The binder, a nanobody, covers a helix near the N-terminus of an MGMT family protein from Actinomycetota, along with nearby loops and a stretch near the C-terminus. All structures and binding effects here come from computation, not experiment.

Target sequence: MSRSTTLEQILTIVESIPAGRVTTYGSIADHVEGASARSVGHTLRTDGHEAPWWRVVNASGRPAPGVEQAARRHFSAEHTPLVEHGDGTYSVDLGAAMWQVSEGGGVDLGNRERIAATP

Starting nanobody: QVQLQESGGGSVQPGGSLTLSCAASGYDYRNPYMGWFRQAPGKENEGVAAINIIFGVTTYADSVKGRFTISRDNAKDTVYLRMNSLKPEDTAIYYCASFGPDPRVRPGSDYWGQGTQVTVSS

Modelled complex:
Amino acid sequence: MSRSTTLEQILTIVESIPAGRVTTYGSIADHVEGASARSVGHTLRTDGHEAPWWRVVNASGRPAPGVEQAARRHFSAEHTPLVEHGDGTYSVDLGAAMWQVSEGGGVDLGNRERIAATP
Amino acid sequence: QVQLQESGGGSVQPGGSLTLSCAASGYDYRNPYMGWFRQAPGKENEGVAAINIIFGVTTYADSVKGRFTISRDNAKDTVYLRMNSLKPEDTAIYYCASFGPDPRVRPGSDYWGQGTQVTVSS
Repeated sequence: MSRSTTLEQILTIVESIPAGRVTTYGSIADHVEGASARSVGHTLRTDGHEAPWWRVVNASGRPAPGVEQAARRHFSAEHTPLVEHGDGTYSVDLGAAMWQVSEGGGVDLGNRERIAATP
Repeated sequence: QVQLQESGGGSVQPGGSLTLSCAASGYDYRNPYMGWFRQAPGKENEGVAAINIIFGVTTYADSVKGRFTISRDNAKDTVYLRMNSLKPEDTAIYYCASFGPDPRVRPGSDYWGQGTQVTVSS
């Protein structure tokens, strides 16, 4: 109970990434004992559909194959900086959007209603 | 499911100190922050401090910066709020919470303790 699993740690990290920012599979893996870039990708594919999975990209700034258009809709909504390529593909502008996991500023302390959680 | 239990509230004179504790049981990865909110009579709930449960990065309201310190123990089940240089304006019920980064995303997904009273008066 006092220690979360590798899967839970990966997903908690993903939930910490601010809107409009991204990190890489390798960066997440560096902060989770027993994780690799490959296993982070696997976790997101199998268990991450309710997490902001589009905020995790490869080292070139590209989303996972097959979800590029879904990710693009999220990036547009969040104003994530993108680089358009001549072949019609895109990548995230990592120089502008890369979020270091040690950096702050990912939480809004605005008012929150104390409402009983919906079952 | 997450259950939160606060302790450490009480009465102090202005300039005094108190430390609040929040013991958590359970886990919800969708809520990577723990922290403290407070509500004085007739006022809106306001965020006081938050800590990321993985990275330990802290965030504070401007009204408490330099006076309050949030921390988390190595076992990662308990969060503390050390409150120094207390002022009458700090009088409120303090609630421990487990929450996400943006209050507008997944409204109603936060977990709350029952609150602990802090009173600062002569």

Numbering runs sequentially along each chain, not by an antibody scheme. Each trial alters the best design so far and is compared with it.

Q: What does R30F do in the binder's CDR1?

A: The variant is a far poorer predicted binder and is dropped. Arg30 packs against target Glu15 and forms a salt bridge with target Glu50. Phenylalanine cannot pair with these acids, which may be why no reliable pose emerges.

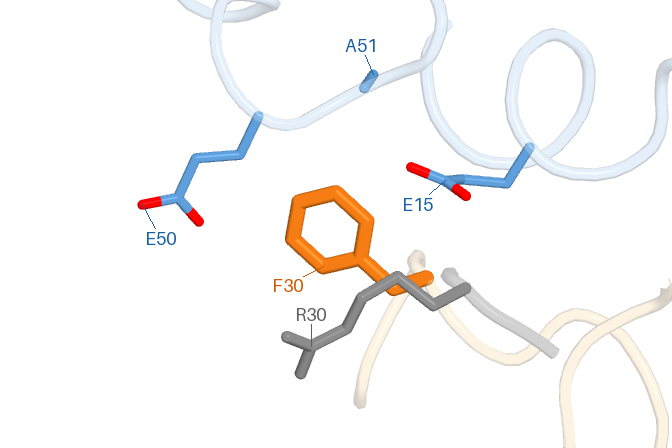
R30F beside target Glu15 and Glu50, with the old side chain gray, the new one orange and target residues blue. Dashes in these pictures mark polar contacts in a single prediction; the text goes by what most predictions agree on, which may be fewer bonds.

Q: How does I53T fare in CDR2?

A: It ranks worse and is set aside. Ile53 rests against Thr12 on the target helix, whereas the smaller, more polar threonine hardly reaches it. Lost nonpolar contact is the likely cost.

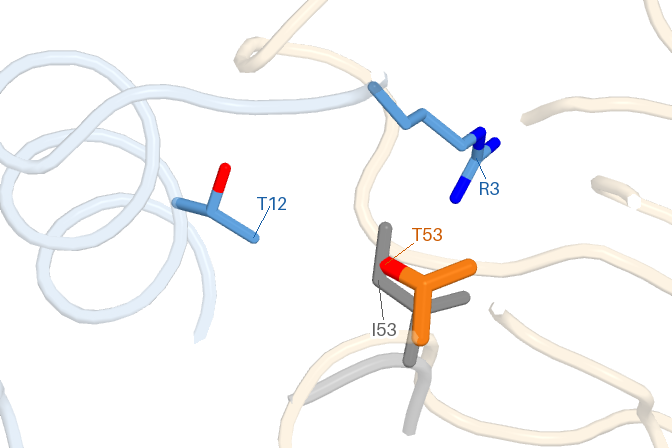
I53T with target Arg3 and Thr12.

Q: What follows from P32T+N52Y+P101H+G108L, spread over all three CDRs?

A: Predicted binding is much weaker, and the set is discarded. Beforehand, Pro32 lies against target Glu15 and Ser16, Asn52 hydrogen-bonds to that serine, Pro101 pairs backbones with target Asp108, and Gly108 has no lasting contact. The variant has no dependable pose, and no single change can be blamed.

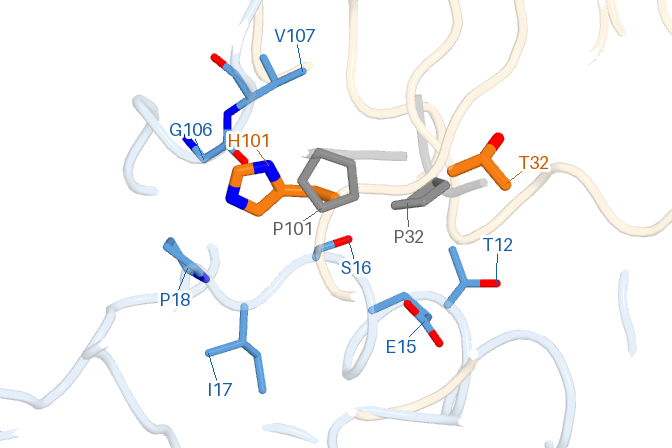
P101H and P32T, overlaid on the earlier pose, with target Glu15, Ser16, Ile17 and Pro18.

Q: What is the effect of V57R in CDR2?

A: It underperforms badly in silico, so valine stays. Val57 only grazes target Gly104, while arginine hydrogen-bonds to the backbone of target Glu103. Other contacts form too, but binder Pro32, Ile53 and Ile54 lose their packing on target Ser16, Thr12 and Ile13, respectively. The gains seem not to repay a looser hold on the helix.

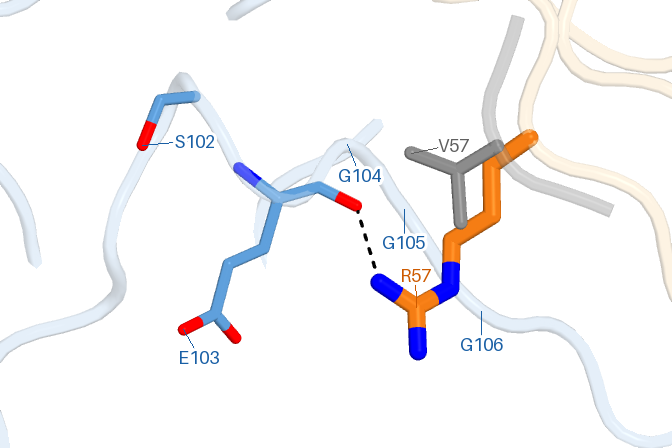
V57R with target Ser102, Glu103 and Gly104.

Q: How does R30Q+F55Y+G100D+P101N compare?

A: It ranks far worse and is not kept. The changes remove the charge that binder Arg30 offers target Glu50 and add a hydroxyl to Phe55, which sits among target Ile13, His31, Trp99 and Val101. They also replace Gly100 and Pro101 in CDR3, whose backbones bond to target Arg112 and Asp108. With no trustworthy pose, these effects cannot be separated.

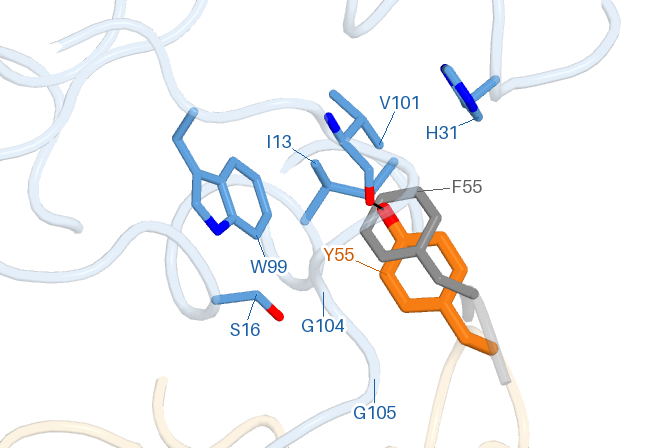
F55Y among target Ile13, His31, Trp99 and Val101.

Q: What does F55L do in CDR2?

A: It is a better predicted binder and becomes the best design so far. Leucine gives up the ring's contact with target Trp99 but still packs on target Ile13, His31 and Val101. Binder Val57 now also meets target Ser102 and Glu103. A smaller hydrophobic side chain may let the loop settle more comfortably.

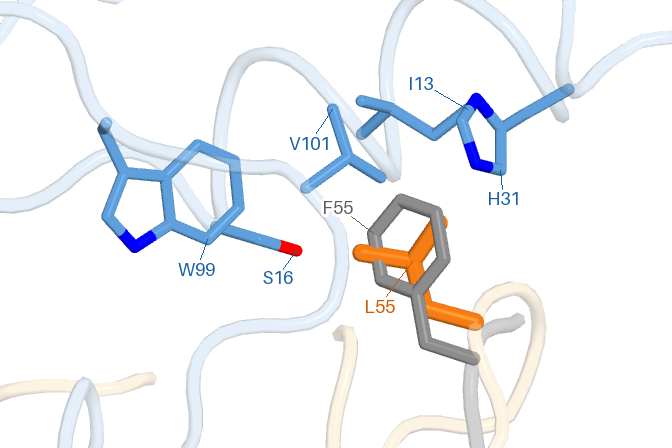
F55L among target Ile13, His31, Trp99 and Val101.

Q: With Leu55 in place, how does P32E fare in CDR1?

A: Predicted binding is far weaker, so proline stays. Glutamate packs on target Glu15 as Pro32 does, but brings like charges together. Binder Leu55 also loses target His31, and Val57 loses its recent contacts. Repulsion may contribute, as may the loss of proline's rigidity.

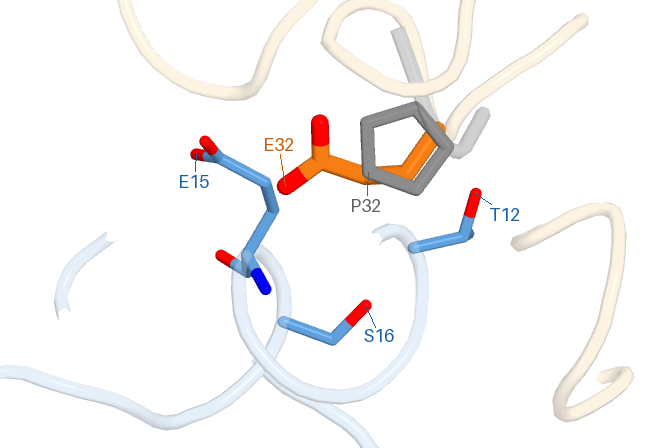
P32E with target Thr12, Glu15 and Ser16.

Q: And P32H?

A: It ranks much worse and is dropped. Histidine trades proline's contact with target Glu15 for packing and a hydrogen bond at target Thr12. Binder Tyr27 loses its own bond to Thr12, and Tyr29 loses target Leu11. Since histidine has no negative charge, the common problem at this position is probably losing proline's compact, rigid shape.

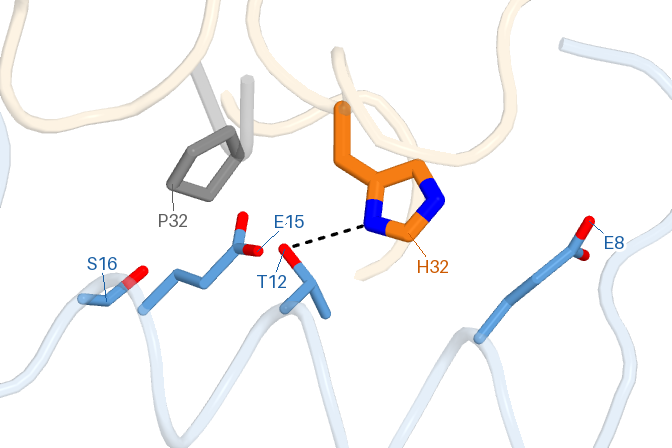
P32H with target Glu8, Thr12 and Glu15.

Q: What happens with L55N?

A: The variant underperforms in silico, and leucine remains. Asparagine hydrogen-bonds to the backbone of target Val101 but gives up leucine's packing on target Ile13, His31 and Val101. The two side chains are similar in size, which suggests that this patch prefers a nonpolar one.

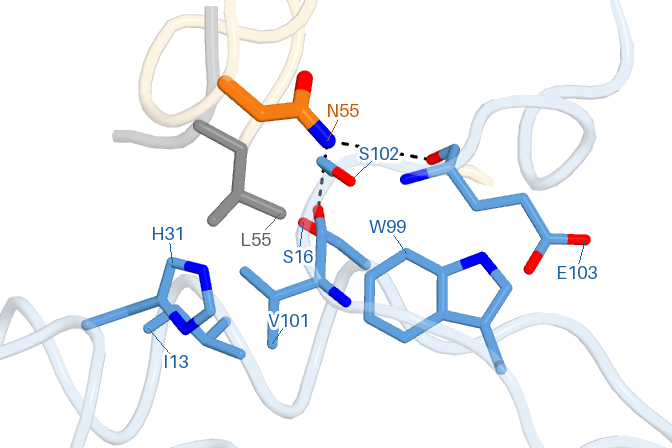
L55N with target Ile13, His31 and Val101.

Q: What comes of Y33F+L55G+P103G+D110N?

A: This is a much poorer predicted binder and is abandoned. Binder Tyr33, which lies on target Val107, loses its hydroxyl, and Leu55 loses its whole side chain. In CDR3, the changes remove Pro103, which packs on target Asp108 and Arg112, and neutralize Asp110, which forms a salt bridge with that arginine. No credible pose remains, and any of the four could be responsible.

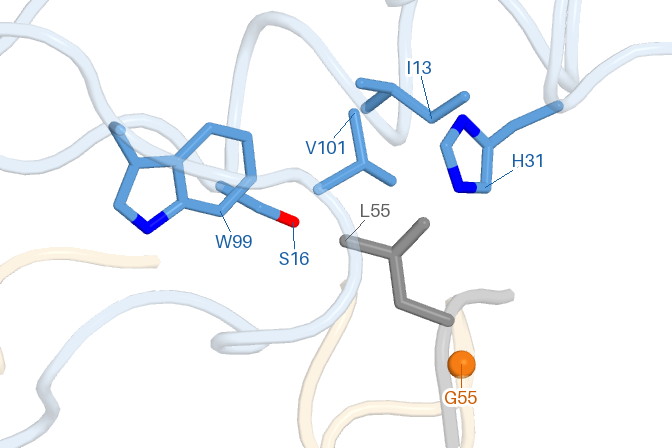
L55G with target Ile13, His31 and Val101.

Q: How does F99D perform in CDR3?

A: It ranks far worse, so phenylalanine is retained. Phe99 packs against target Val107 and Arg112, while the aspartate variant finds no convincing pose. An acid might seem a natural partner for arginine, but this spot apparently needs the ring's broad nonpolar surface.

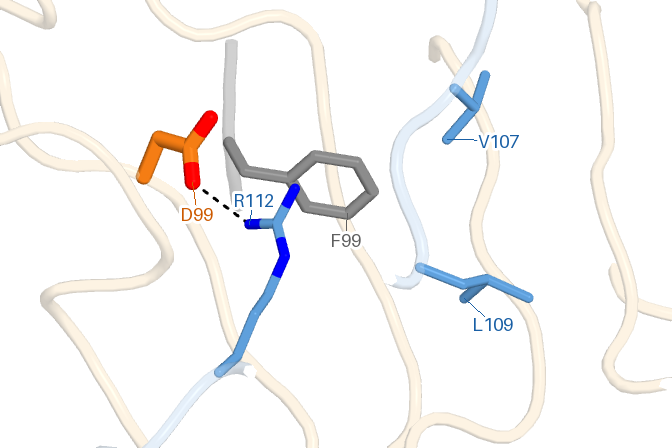
F99D with target Val107, Leu109 and Arg112.

Q: What about D110E, also in CDR3?

A: It outperforms the best design so far in silico and takes its place. Glutamate keeps aspartate's salt bridge with target Arg112 and also packs against that residue. Binder framework residue Asn45 gains a hydrogen bond to target Asn111. The extra methylene plausibly gives a closer fit while preserving the charge.

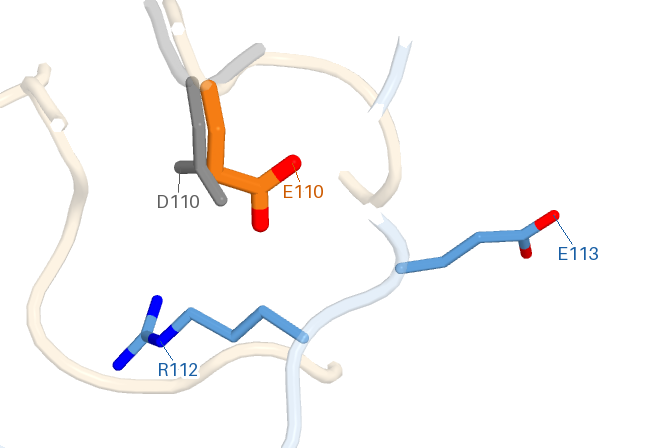
D110E with target Arg112 and Glu113.

Q: What does R106G do in CDR3 of this design?

A: Predicted binding is weaker, and the variant is set aside. Arg106 forms a salt bridge with target Glu15 and a hydrogen bond to the backbone of target Glu50, whereas glycine merely brushes target Ile115. New contacts elsewhere, including binder Tyr33 on target Ser16, apparently do not make up the loss.

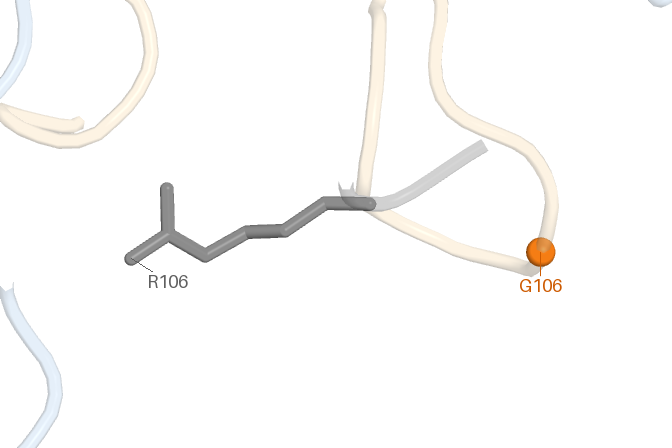
R106G, with the old binder overlaid on the new pose and no target residue near enough to draw.

Q: How does Y27L+D28S+I54L+R106G compare?

A: It ranks better, and all four changes are carried forward. In CDR1, Leu27 gives up tyrosine's packing on target Ser4 and Glu8 and its hydrogen bond to target Thr12. Position 28 makes no lasting contact either way. In CDR2, Leu54 covers target Gln9, Thr12 and Ile13, as isoleucine does. Gly106 again forfeits arginine's bonds.

Elsewhere, binder Tyr33 and Pro101 now pack on target Ser16, and Tyr33 bonds to its backbone, which may help. Because R106G alone ranks worse, the gain seems to depend on the accompanying changes, but the contacts do not reveal which.

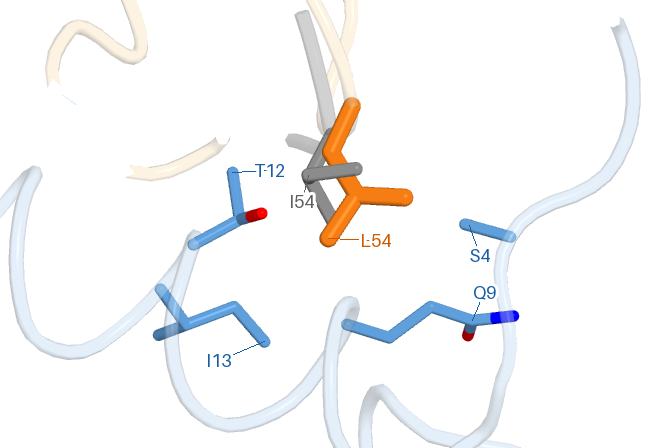
I54L with target Gln9, Thr12 and Ile13.

Q: What is the effect of P32I in this setting?

A: The variant is a far poorer predicted binder and is discarded. Isoleucine keeps proline's contacts with target Glu15 and Ser16 and adds target Thr12. However, the pose shifts, and binder Tyr33 loses its packing and hydrogen bond at Ser16. Even a nonpolar replacement seems unable to position CDR1 as proline does.

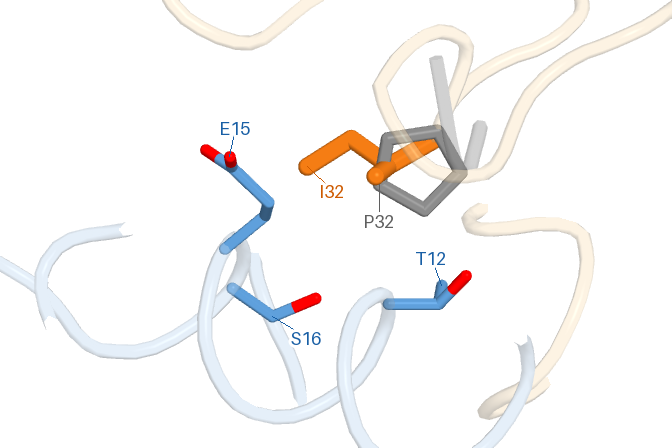
P32I with target Thr12, Glu15 and Ser16.

Q: How does L55V fare in CDR2?

A: Predicted binding is essentially unchanged, and leucine is kept. Leu55 here touches target Ile13 and Val101, while the shorter valine reaches only Val101. Binder Ala50 gains contact with target Val107, though binder Val57 and Asp102 lose some packing. Either aliphatic side chain appears to suit the patch.

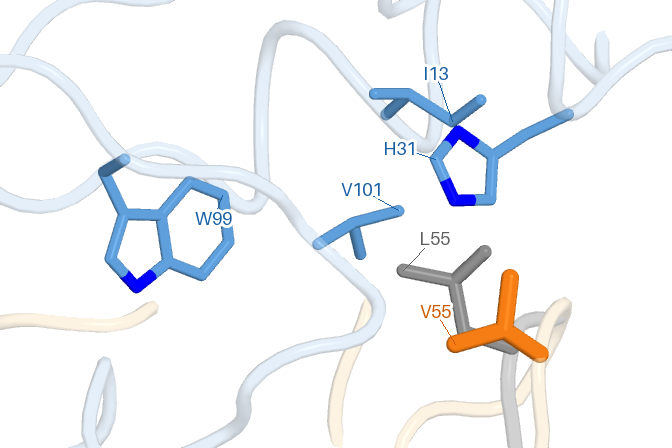
L55V with target Ile13, Trp99 and Val101.

The best design overall carries Y27L+D28S+I54L+F55L+R106G+D110E. It ranks far better than the starting nanobody, and its interface is predicted with confidence.

Final sequence: QVQLQESGGGSVQPGGSLTLSCAASGLSYRNPYMGWFRQAPGKENEGVAAINILLGVTTYADSVKGRFTISRDNAKDTVYLRMNSLKPEDTAIYYCASFGPDPRVGPGSEYWGQGTQVTVSS

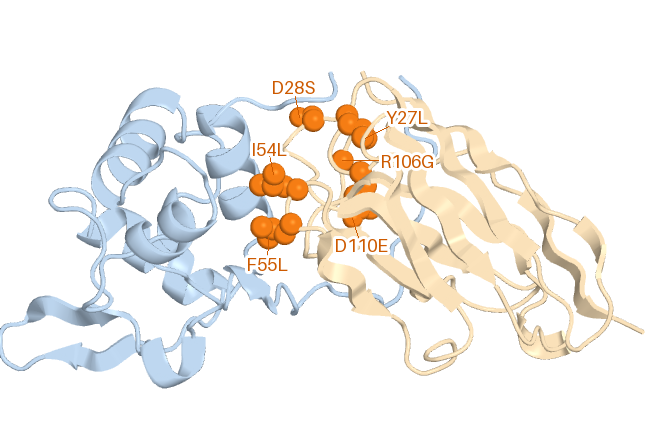
The final complex, with the target pale blue, the binder pale orange and side chains that differ from the start as orange spheres.

The predictions favor a binder that holds both the target's N-terminal helix and its loop around Arg112. On the helix side, they favor proline at binder position 32 against target Glu15 and Ser16, with Tyr33 and Asn52 bonding to that serine. Arginine at 30 pairs with target Glu50. CDR2 does best with nonpolar side chains: isoleucine at 53, leucine or isoleucine at 54, and leucine or valine at 55, facing the patch around target Ile13 and Val101.

Around target Arg112, the favored binder residues are phenylalanine at 99 and glutamate at 110. Phe37, Pro103 and Trp112 add packing and the backbone from 100 to 102 adds hydrogen bonds, though none of these is tested alone.

The predictions argue against replacing binder Pro32, putting phenylalanine at 30 or arginine at 57, and introducing polar or charged residues at 53, 55 or 99. Removing binder Arg106 is favored only alongside other changes. A new hydrogen bond is no guarantee of stronger predicted binding, especially when it costs packing on the target helix.